Interviewer: This site mixes exposed aromatic and aliphatic side chains with backbone groups and scattered charges, so a binder has to cover greasy surface while satisfying its polar neighbours. The target is a GDYXXLXY protein from Bacteroidota.

Target sequence: MKKYKKIIITLNCALVLIGFNYSIYKNEKLLDGTEVVLFELAPRDPRSLMQGDYMVLNYSNSDIREEDNVSSRGYMVFELDDNRIGHKLRIQEDKEPLNQNEYLLKYTKRNNWSINFGAESYFFQEGHADHYANAKFGALKIDEDGNSLLIGLYNEKLEKINVEEQK

Starting minibinder, 72 residues: HHLSKKERKKLEKNIIRQIYFFGPEQGKYALKGVKKAVKNGDYQKLYEIVDIVPEEMRLPIILYIILLLLNQ

Folding the sequences together gives this model.
């Protein structure tokens, strides 16, 4: 009886460590090999700015209509403009169809009116929230399969907001 | 029995290292927010943090919370 408990615990720890190593591999590949894409943030409400040590981000491209019957998971197809701002073209369940100048961003459905890209939070040093008040874009690194990481916030001048520079 | 104190510290280091690979600055401040919330007994804040972090950070954050609670 105690032998089986130790085996089960050891197996669970091993599975957790395997999952961590896979997550590190995915993230290192994404951080090294992709260019930044900017996605416009929706107009803020007070909650999106002032959580002390993080902000909630709402993307303008997250809006969907109930009649669109968006699947629980899938892809937003977007195009890039000359400033590398992503503009939503459509929502689809599969990676195809995809035209030559179109790109994928994975989503999960939040509700009948909204989707999530996995980039809806940005954490920062407590007390620094005011530095991010002028954020207009979330900056994502996206691979060809639509996996993404939020790497920073950009202002309306398309400049990355860096607190340590504070200039 | 539970993990030893030495084994818990080793696991904690590995969890923190994994979170830092997702984004050193975001990971750092997410962990500070979690640590403060545990210290203050602010369990509503902990639920909010787990809900709002990217999916890839969710499991490391949950494990970190568990380790902090076990060390109380």
């Amino acid at each position: 009886m105690k032998k089986y408990k130790k085996i089960i615990i050891t197996l669970n720890c091993a599975l957790v460590l395997i999952g961590f190593n896979y997550s590190i591999y995915k993230n290192e590949k994404l951080l090294d090999g992709t260019e930044v894409v900017l996605f416009e943030l929706a107009p803020r409400d007070p909650r999106s700015l002032m959580q002390g040590d993080y902000m909630v981000l709402n993307y303008s491209n997250s809006d969907i209509r109930e009649e669109d019957n968006v699947s629980s998971r899938g892809y937003m197809v977007f195009e890039l403009d000359d400033n590398r701002i992503g503009h939503k073209l459509r929502i689809q369940e599969d990676k195809e169809p995809l035209n030559q100048n179109e790109y994928l961003l994975k989503y999960t459905k939040r509700n009948n009116w909204s989707i999530n890209f996995g980039a809806e939070s940005y954490f920062f040093q407590e007390g620094h929230a005011d530095h991010y008040a002028n954020a207009k874009f979330g900056a994502l690194k996206i691979d060809e399969d639509g996996n993404s990481l939020l790497i920073g916030l950009y202002n309306e001048k398309l400049e990355k907001i860096n607190v340590e520079e504070q200039k | 029995h539970h993990l030893s104190k030495k084994e818990r510290k080793k696991l904690e280091k590995n969890i923190i290292r994994q979170i830092y690979f997702f984004g050193p600055e975001q990971g750092k401040y997410a962990l500070k927010g979690v640590k403060k919330a545990v210290k203050n007994g602010d369990y509503q804040k902990l639920y909010e943090i787990v809900d709002i972090v990217p999916e890839e950070m969710r499991l490391p954050i949950i494990l970190y919370i568990i380790l902090l609670l076990l060390n109380q």

What kind of evidence do we have?

Designer: Every structure and outcome here is a computed prediction, with no laboratory measurement behind it. Each candidate is built on, and compared with, the best design so far, called the reference.

Interviewer: What comes of F to P at position 22, in the loop after the binder's first helix?

Designer: It ranks higher and becomes the reference. Phenylalanine lies against target N27, whereas proline meets target L31. Binder E48 and I49 gain contact with target Y54, although binder Q26 loses a hydrogen bond to the backbone of target L150. Proline may help by stiffening the turn.

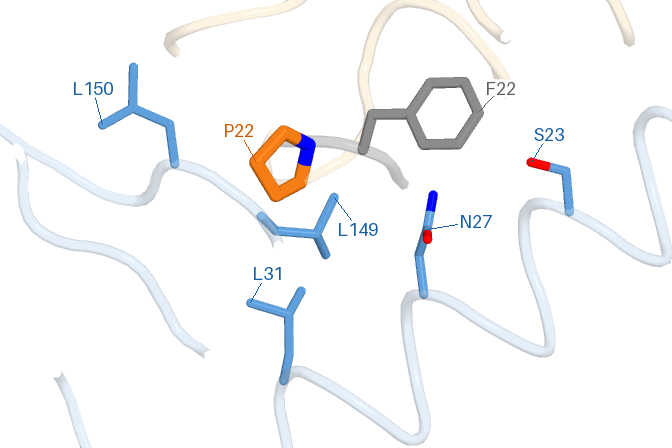
F to P at position 22, with the old side chain gray, the new one orange, and target residues including N27 and L31 blue. In every panel, a dashed line is a polar contact in that particular model; the description keeps to bonds found in a majority of the models.

Interviewer: And H to F at position 2, near the binder's N terminus?

Designer: That is a predicted loss. Histidine has no lasting partner, and phenylalanine finds target I9. However, binder E48 and I49 leave target Y54, and binder D51 loses its salt bridge to target R110, which may outweigh a peripheral hydrophobic contact.

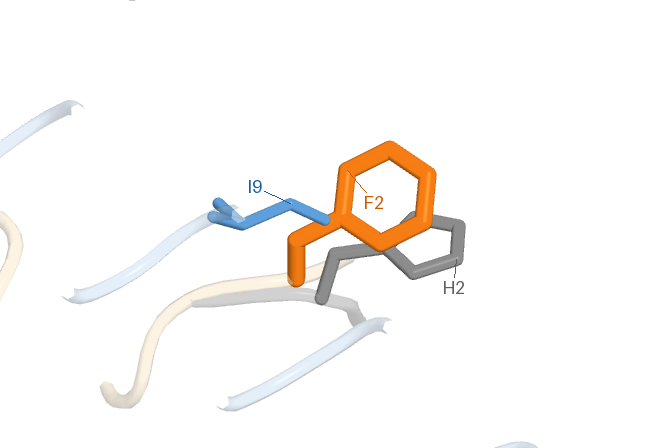
H to F at position 2, with target I9.

Interviewer: How about L to V at position 11 with N to I at position 14, in helix 1?

Designer: The pair is inferior by the score. Both original residues rest on target L17, and asparagine also hydrogen-bonds to target N21. Valine loses contact, while isoleucine only grazes L17 and has no polar side chain to replace that bond.

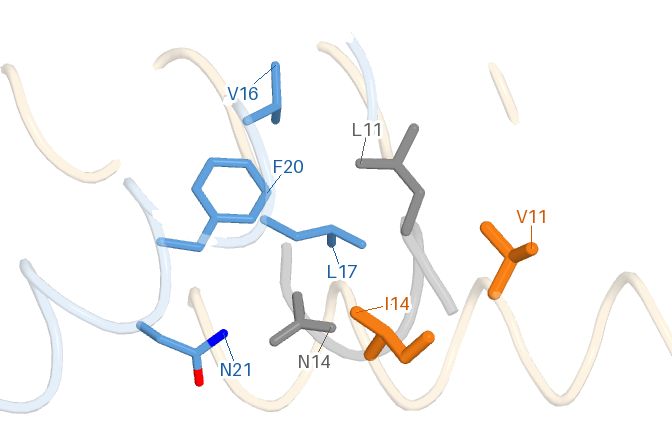
L to V at position 11 and N to I at position 14, with target L17 and N21.

Interviewer: What about P to S at position 54, in the loop after helix 3?

Designer: It ranks far lower. Proline sits against target G118, and with serine the binder cannot be placed reliably. A looser loop is one possible reason.

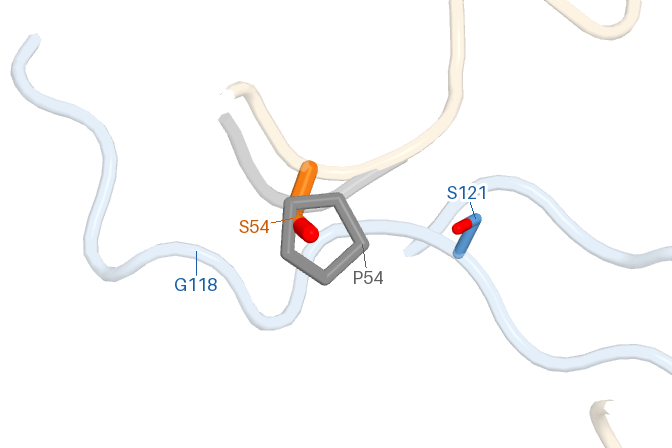
P to S at position 54, with target G118 and S121.

Interviewer: Take I to L at position 15 with Y to T at position 29.

Designer: The predicted loss is large. In the reference, binder I15 in helix 1 touches target F20, and binder Y29 in helix 2 spans target F123, F124 and Q125. The candidate has no trustworthy pose. Threonine seems too small to replace the ring, but neither substitution is isolated.

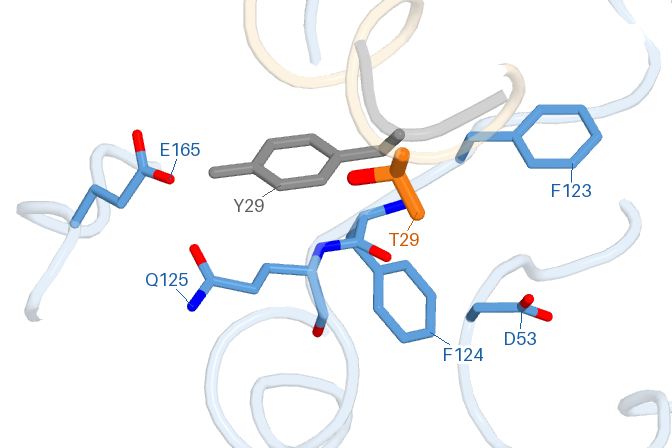
Y to T at position 29, with target F123, F124 and Q125.

Interviewer: And I to Y at position 52, in helix 3?

Designer: It is predicted to bind far more weakly. Isoleucine nestles among target Y54, V56 and S121, with a backbone hydrogen bond to S121. Tyrosine leaves the binding arrangement uncertain, perhaps because its ring fits poorly there.

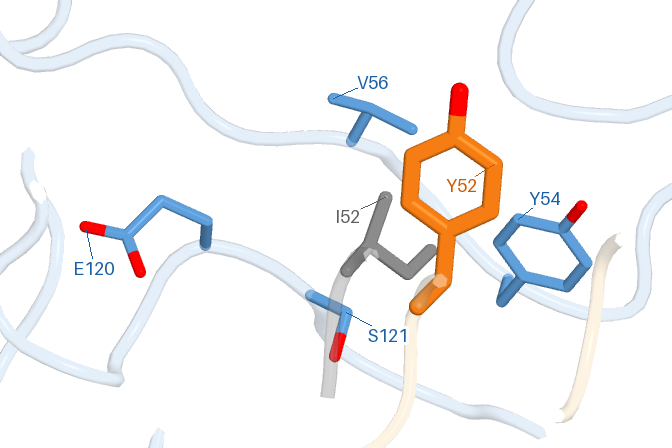
I to Y at position 52, with target Y54, V56 and S121.

Interviewer: What of K to Y at position 28, in helix 2, with I to V at position 52?

Designer: This candidate ranks lower. Lysine brushes target E165, while tyrosine finds no stable partner. Valine keeps the backbone bond but trades target V56 for F123, and binder K45 and I49 come off target Y54. The shorter side chain may fill this patch less well, though either substitution could be responsible.

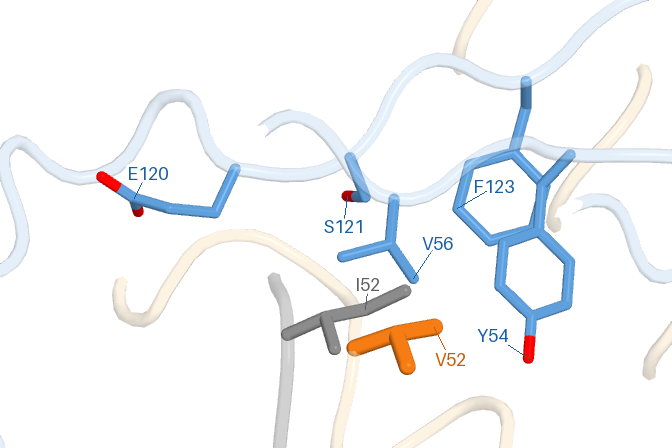
I to V at position 52, with target Y54, V56, S121 and F123.

Interviewer: How do G to A at position 33 and K to R at position 36 fare, in helix 2?

Designer: They give a predicted gain, and both are carried forward. Glycine only skims target D53, whereas alanine's methyl reaches target F123. Arginine keeps lysine's salt bridge to target E126 and also lies against it. Alanine may steady the helix too, but the credit belongs to the pair.

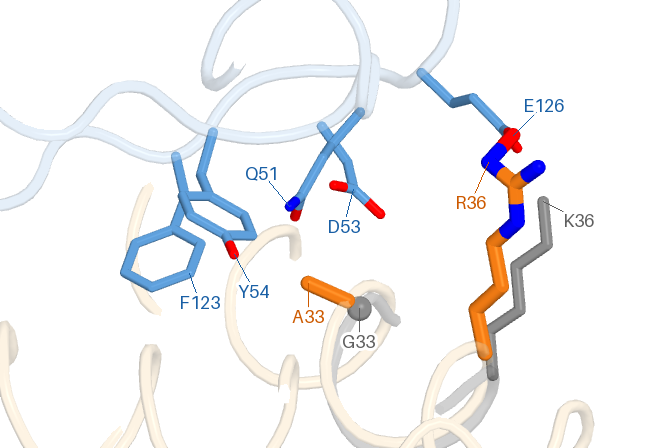
G to A at position 33 and K to R at position 36, with target D53, F123 and E126.

Interviewer: On this reference, what does P to S at position 54 do?

Designer: It is again predicted to be harmful, though less severely. Proline lightly touches target G118 and S121, and serine settles against G118. Those contacts don't explain the loss, so loop rigidity remains a plausible factor.

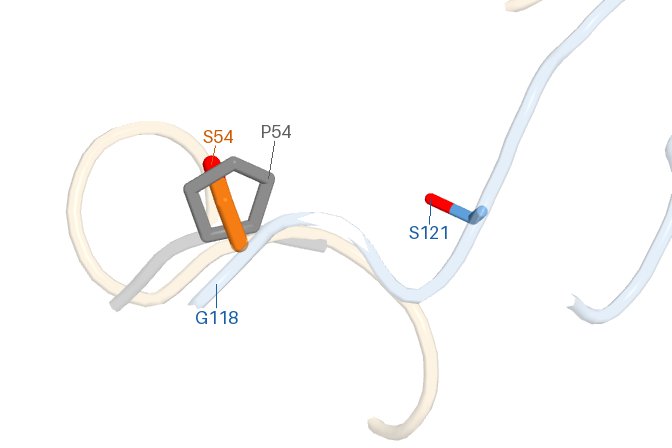
P to S at position 54, beside target G118 and S121.

Interviewer: Consider A to H at position 33 with I to R at position 52.

Designer: That is far inferior by the score. Histidine gives up alanine's contact with target F123 and hydrogen-bonds to the backbone of target D53 and F124. Arginine adds hydrogen bonds to target E120 and S121 but leaves V56. Binder K45 and I49 also lose target Y54. The new polar bonds apparently cannot repay the disrupted packing.

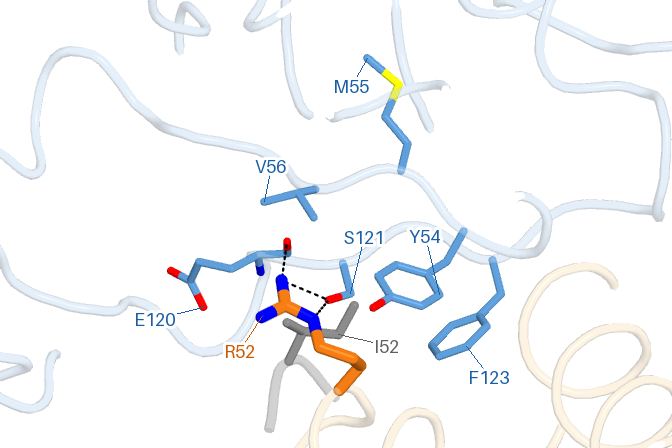
I to R at position 52, with target Y54, V56, E120 and S121.

Interviewer: And I to Y at position 52 alone, on the current reference?

Designer: Once more it ranks far lower. Tyrosine keeps target V56 and the backbone bond, and hydrogen-bonds to target R110, but abandons isoleucine's packing against target Y54 and S121. This suggests that shape matters more here than an extra bond.

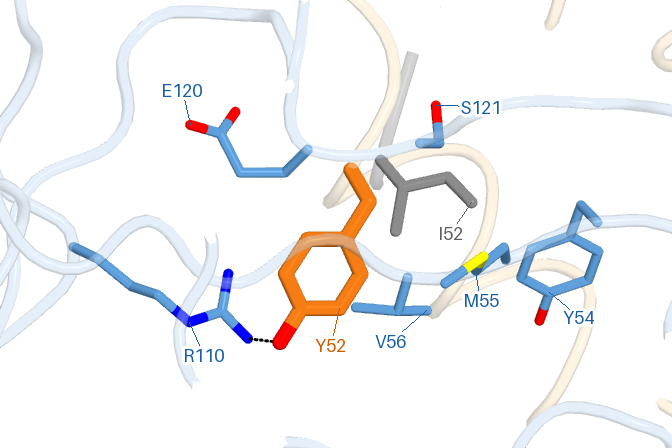
I to Y at position 52, with target Y54, V56, R110 and S121.

Interviewer: What follows from G to N at position 23, in the loop before helix 2, with V to A at position 50, in helix 3?

Designer: The candidate is predicted to bind more tightly and becomes the reference. Glycine has no regular partner, while asparagine's amide hydrogen-bonds to the backbone of target L150. Neither residue at position 50 holds a target contact. Binder F21 also exchanges target E28 and L31 for S23. The new bond is an appealing explanation, but its effect isn't separated.

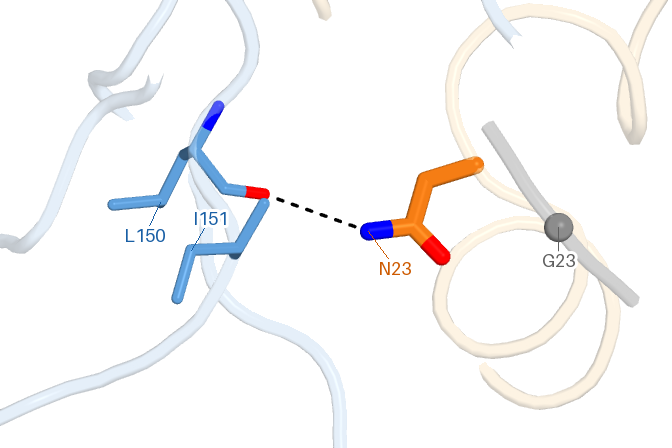
G to N at position 23, with the old binder overlaid on the new pose, beside target L150 and I151.

Interviewer: How about Y to T at position 29 with V to L at position 53, a loop residue?

Designer: Together they bring a large predicted loss. Both original side chains lean on target F123, and no dependable pose emerges after the change. Shrinking one and enlarging the other may spoil the fit around that ring.

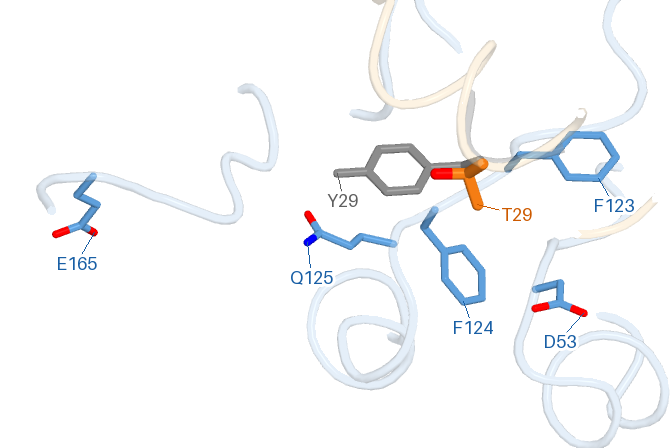
Y to T at position 29, near target F123, F124 and Q125.

Interviewer: And N to Q at position 14 with K to R at position 32, in helices 1 and 2?

Designer: They rank about level with the reference, which stays. Neither amide at position 14 engages the target steadily. Arginine turns lysine's glancing contact with target E165 into a salt bridge, perhaps too exposed to water to add much.

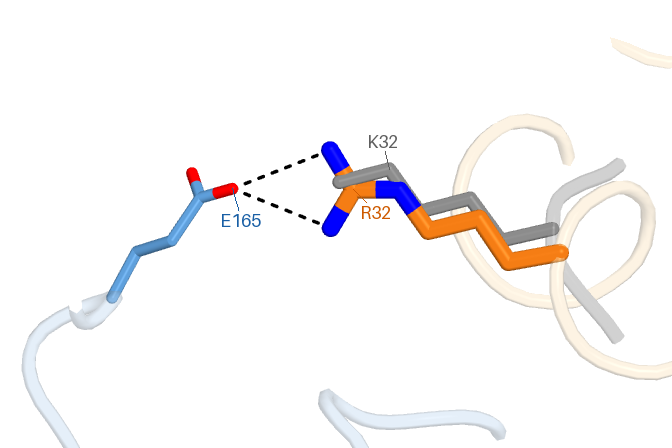
K to R at position 32, with target E165.

Interviewer: What if H to F at position 2 accompanies K to R at position 32?

Designer: The pair is predicted to be harmless but no better, and isn't kept. Arginine again bridges to target E165, and phenylalanine meets target K6 where histidine has no partner. These outlying contacts seem to count for little.

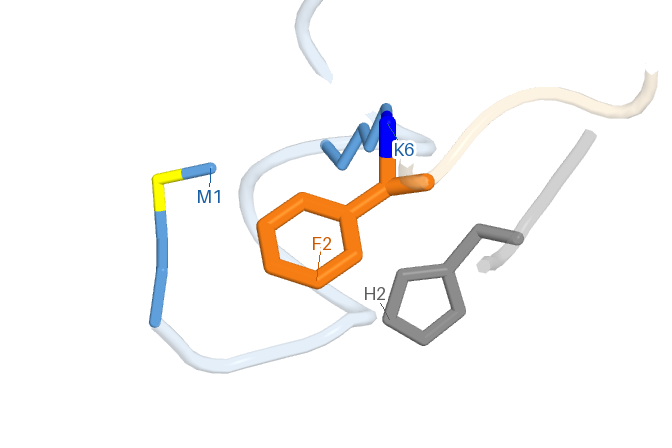
H to F at position 2, with the old binder overlaid on the new pose, beside target M1 and K6.

Interviewer: And H to F at position 2 with P to L at position 22?

Designer: Predicted binding is much weaker. Phenylalanine again meets target K6. Proline only brushes target N27 and L149, whereas leucine presses against target S23 and I24 and bonds through its backbone to N27. Meanwhile, binder F21 loses target S23. Proline's loop geometry may matter more than added contact, although leucine isn't tested alone.

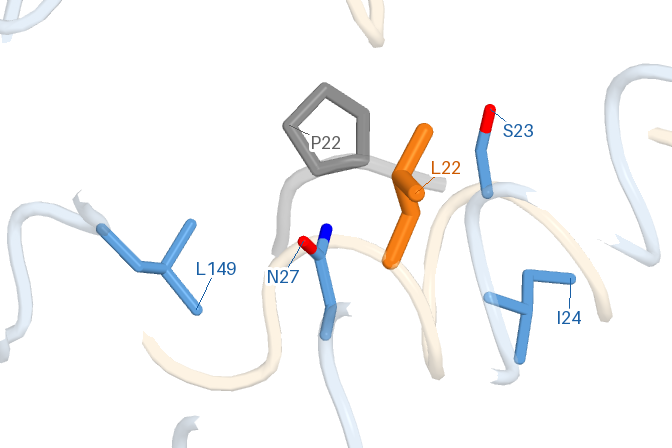
P to L at position 22, with target S23, I24, N27 and L149.

Interviewer: What about Y to K at position 29 with E to H at position 55, in helices 2 and 4?

Designer: It ranks lower. Lysine retains target F123 and F124 and pairs with target E165, but drops Q125. Histidine forfeits glutamate's salt bridge to target R73. The binder also shifts, and its F21 leaves target S23 and I24, so the cause could be spread across the interface.

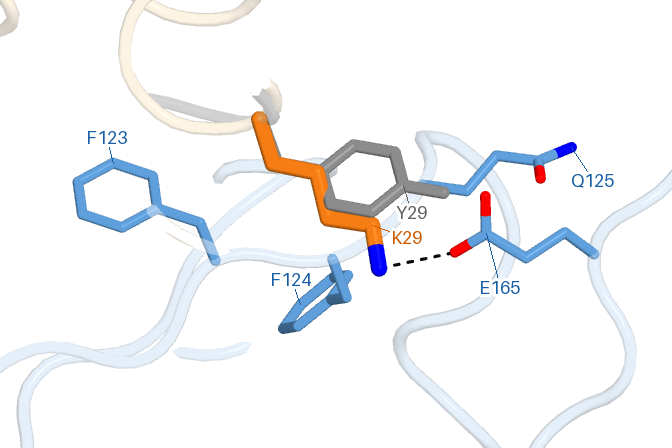
Y to K at position 29, with target F123, F124, Q125 and E165.

Interviewer: Which design is best overall?

Designer: The one combining F to P at position 22, G to N at position 23, G to A at position 33, K to R at position 36 and V to A at position 50. It ranks far above the start, and its interface is predicted with confidence.

Its sequence: HHLSKKERKKLEKNIIRQIYFPNPEQGKYALKAVKRAVKNGDYQKLYEIADIVPEEMRLPIILYIILLLLNQ

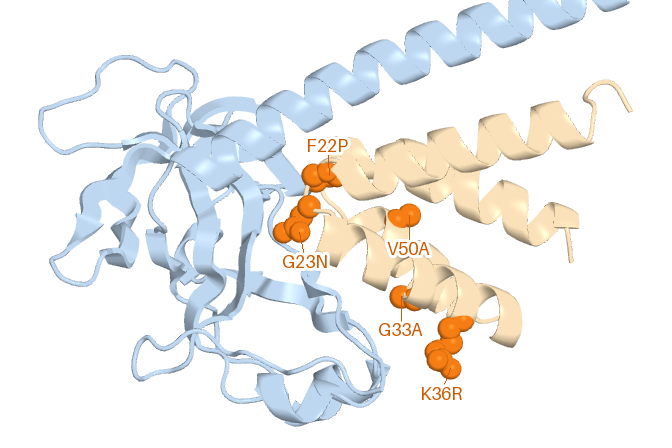
The whole final complex, with the target pale blue, the binder pale orange and side chains that differ from the start as orange spheres.

Interviewer: So what does this target want from a binder?

Designer: The predictions favor close packing around target F123, supplied by binder Q26, Y29, A30, A33, I49 and V53. They favor isoleucine at binder position 52, fitted against target Y54 and V56 with its backbone bonded to target S121. Binder Q18 and F21 cover the target helix around F20, while binder N23 offers an amide to the backbone of target L150.

Complementary charges surround these patches: binder K28, R36 and K45 meet target E165, E126 and D53, and binder D51 and E55 meet target R110 and R73. Proline is preferred at binder positions 22 and 54, probably for loop shape.

The predictions discourage replacing those prolines or putting bulky or charged side chains at position 52. Every candidate lacking binder Y29 also ranks lower, though each carries a second substitution. Extra contacts from the binder's N terminus bring no predicted benefit, and added hydrogen bonds appear a poor trade for central packing.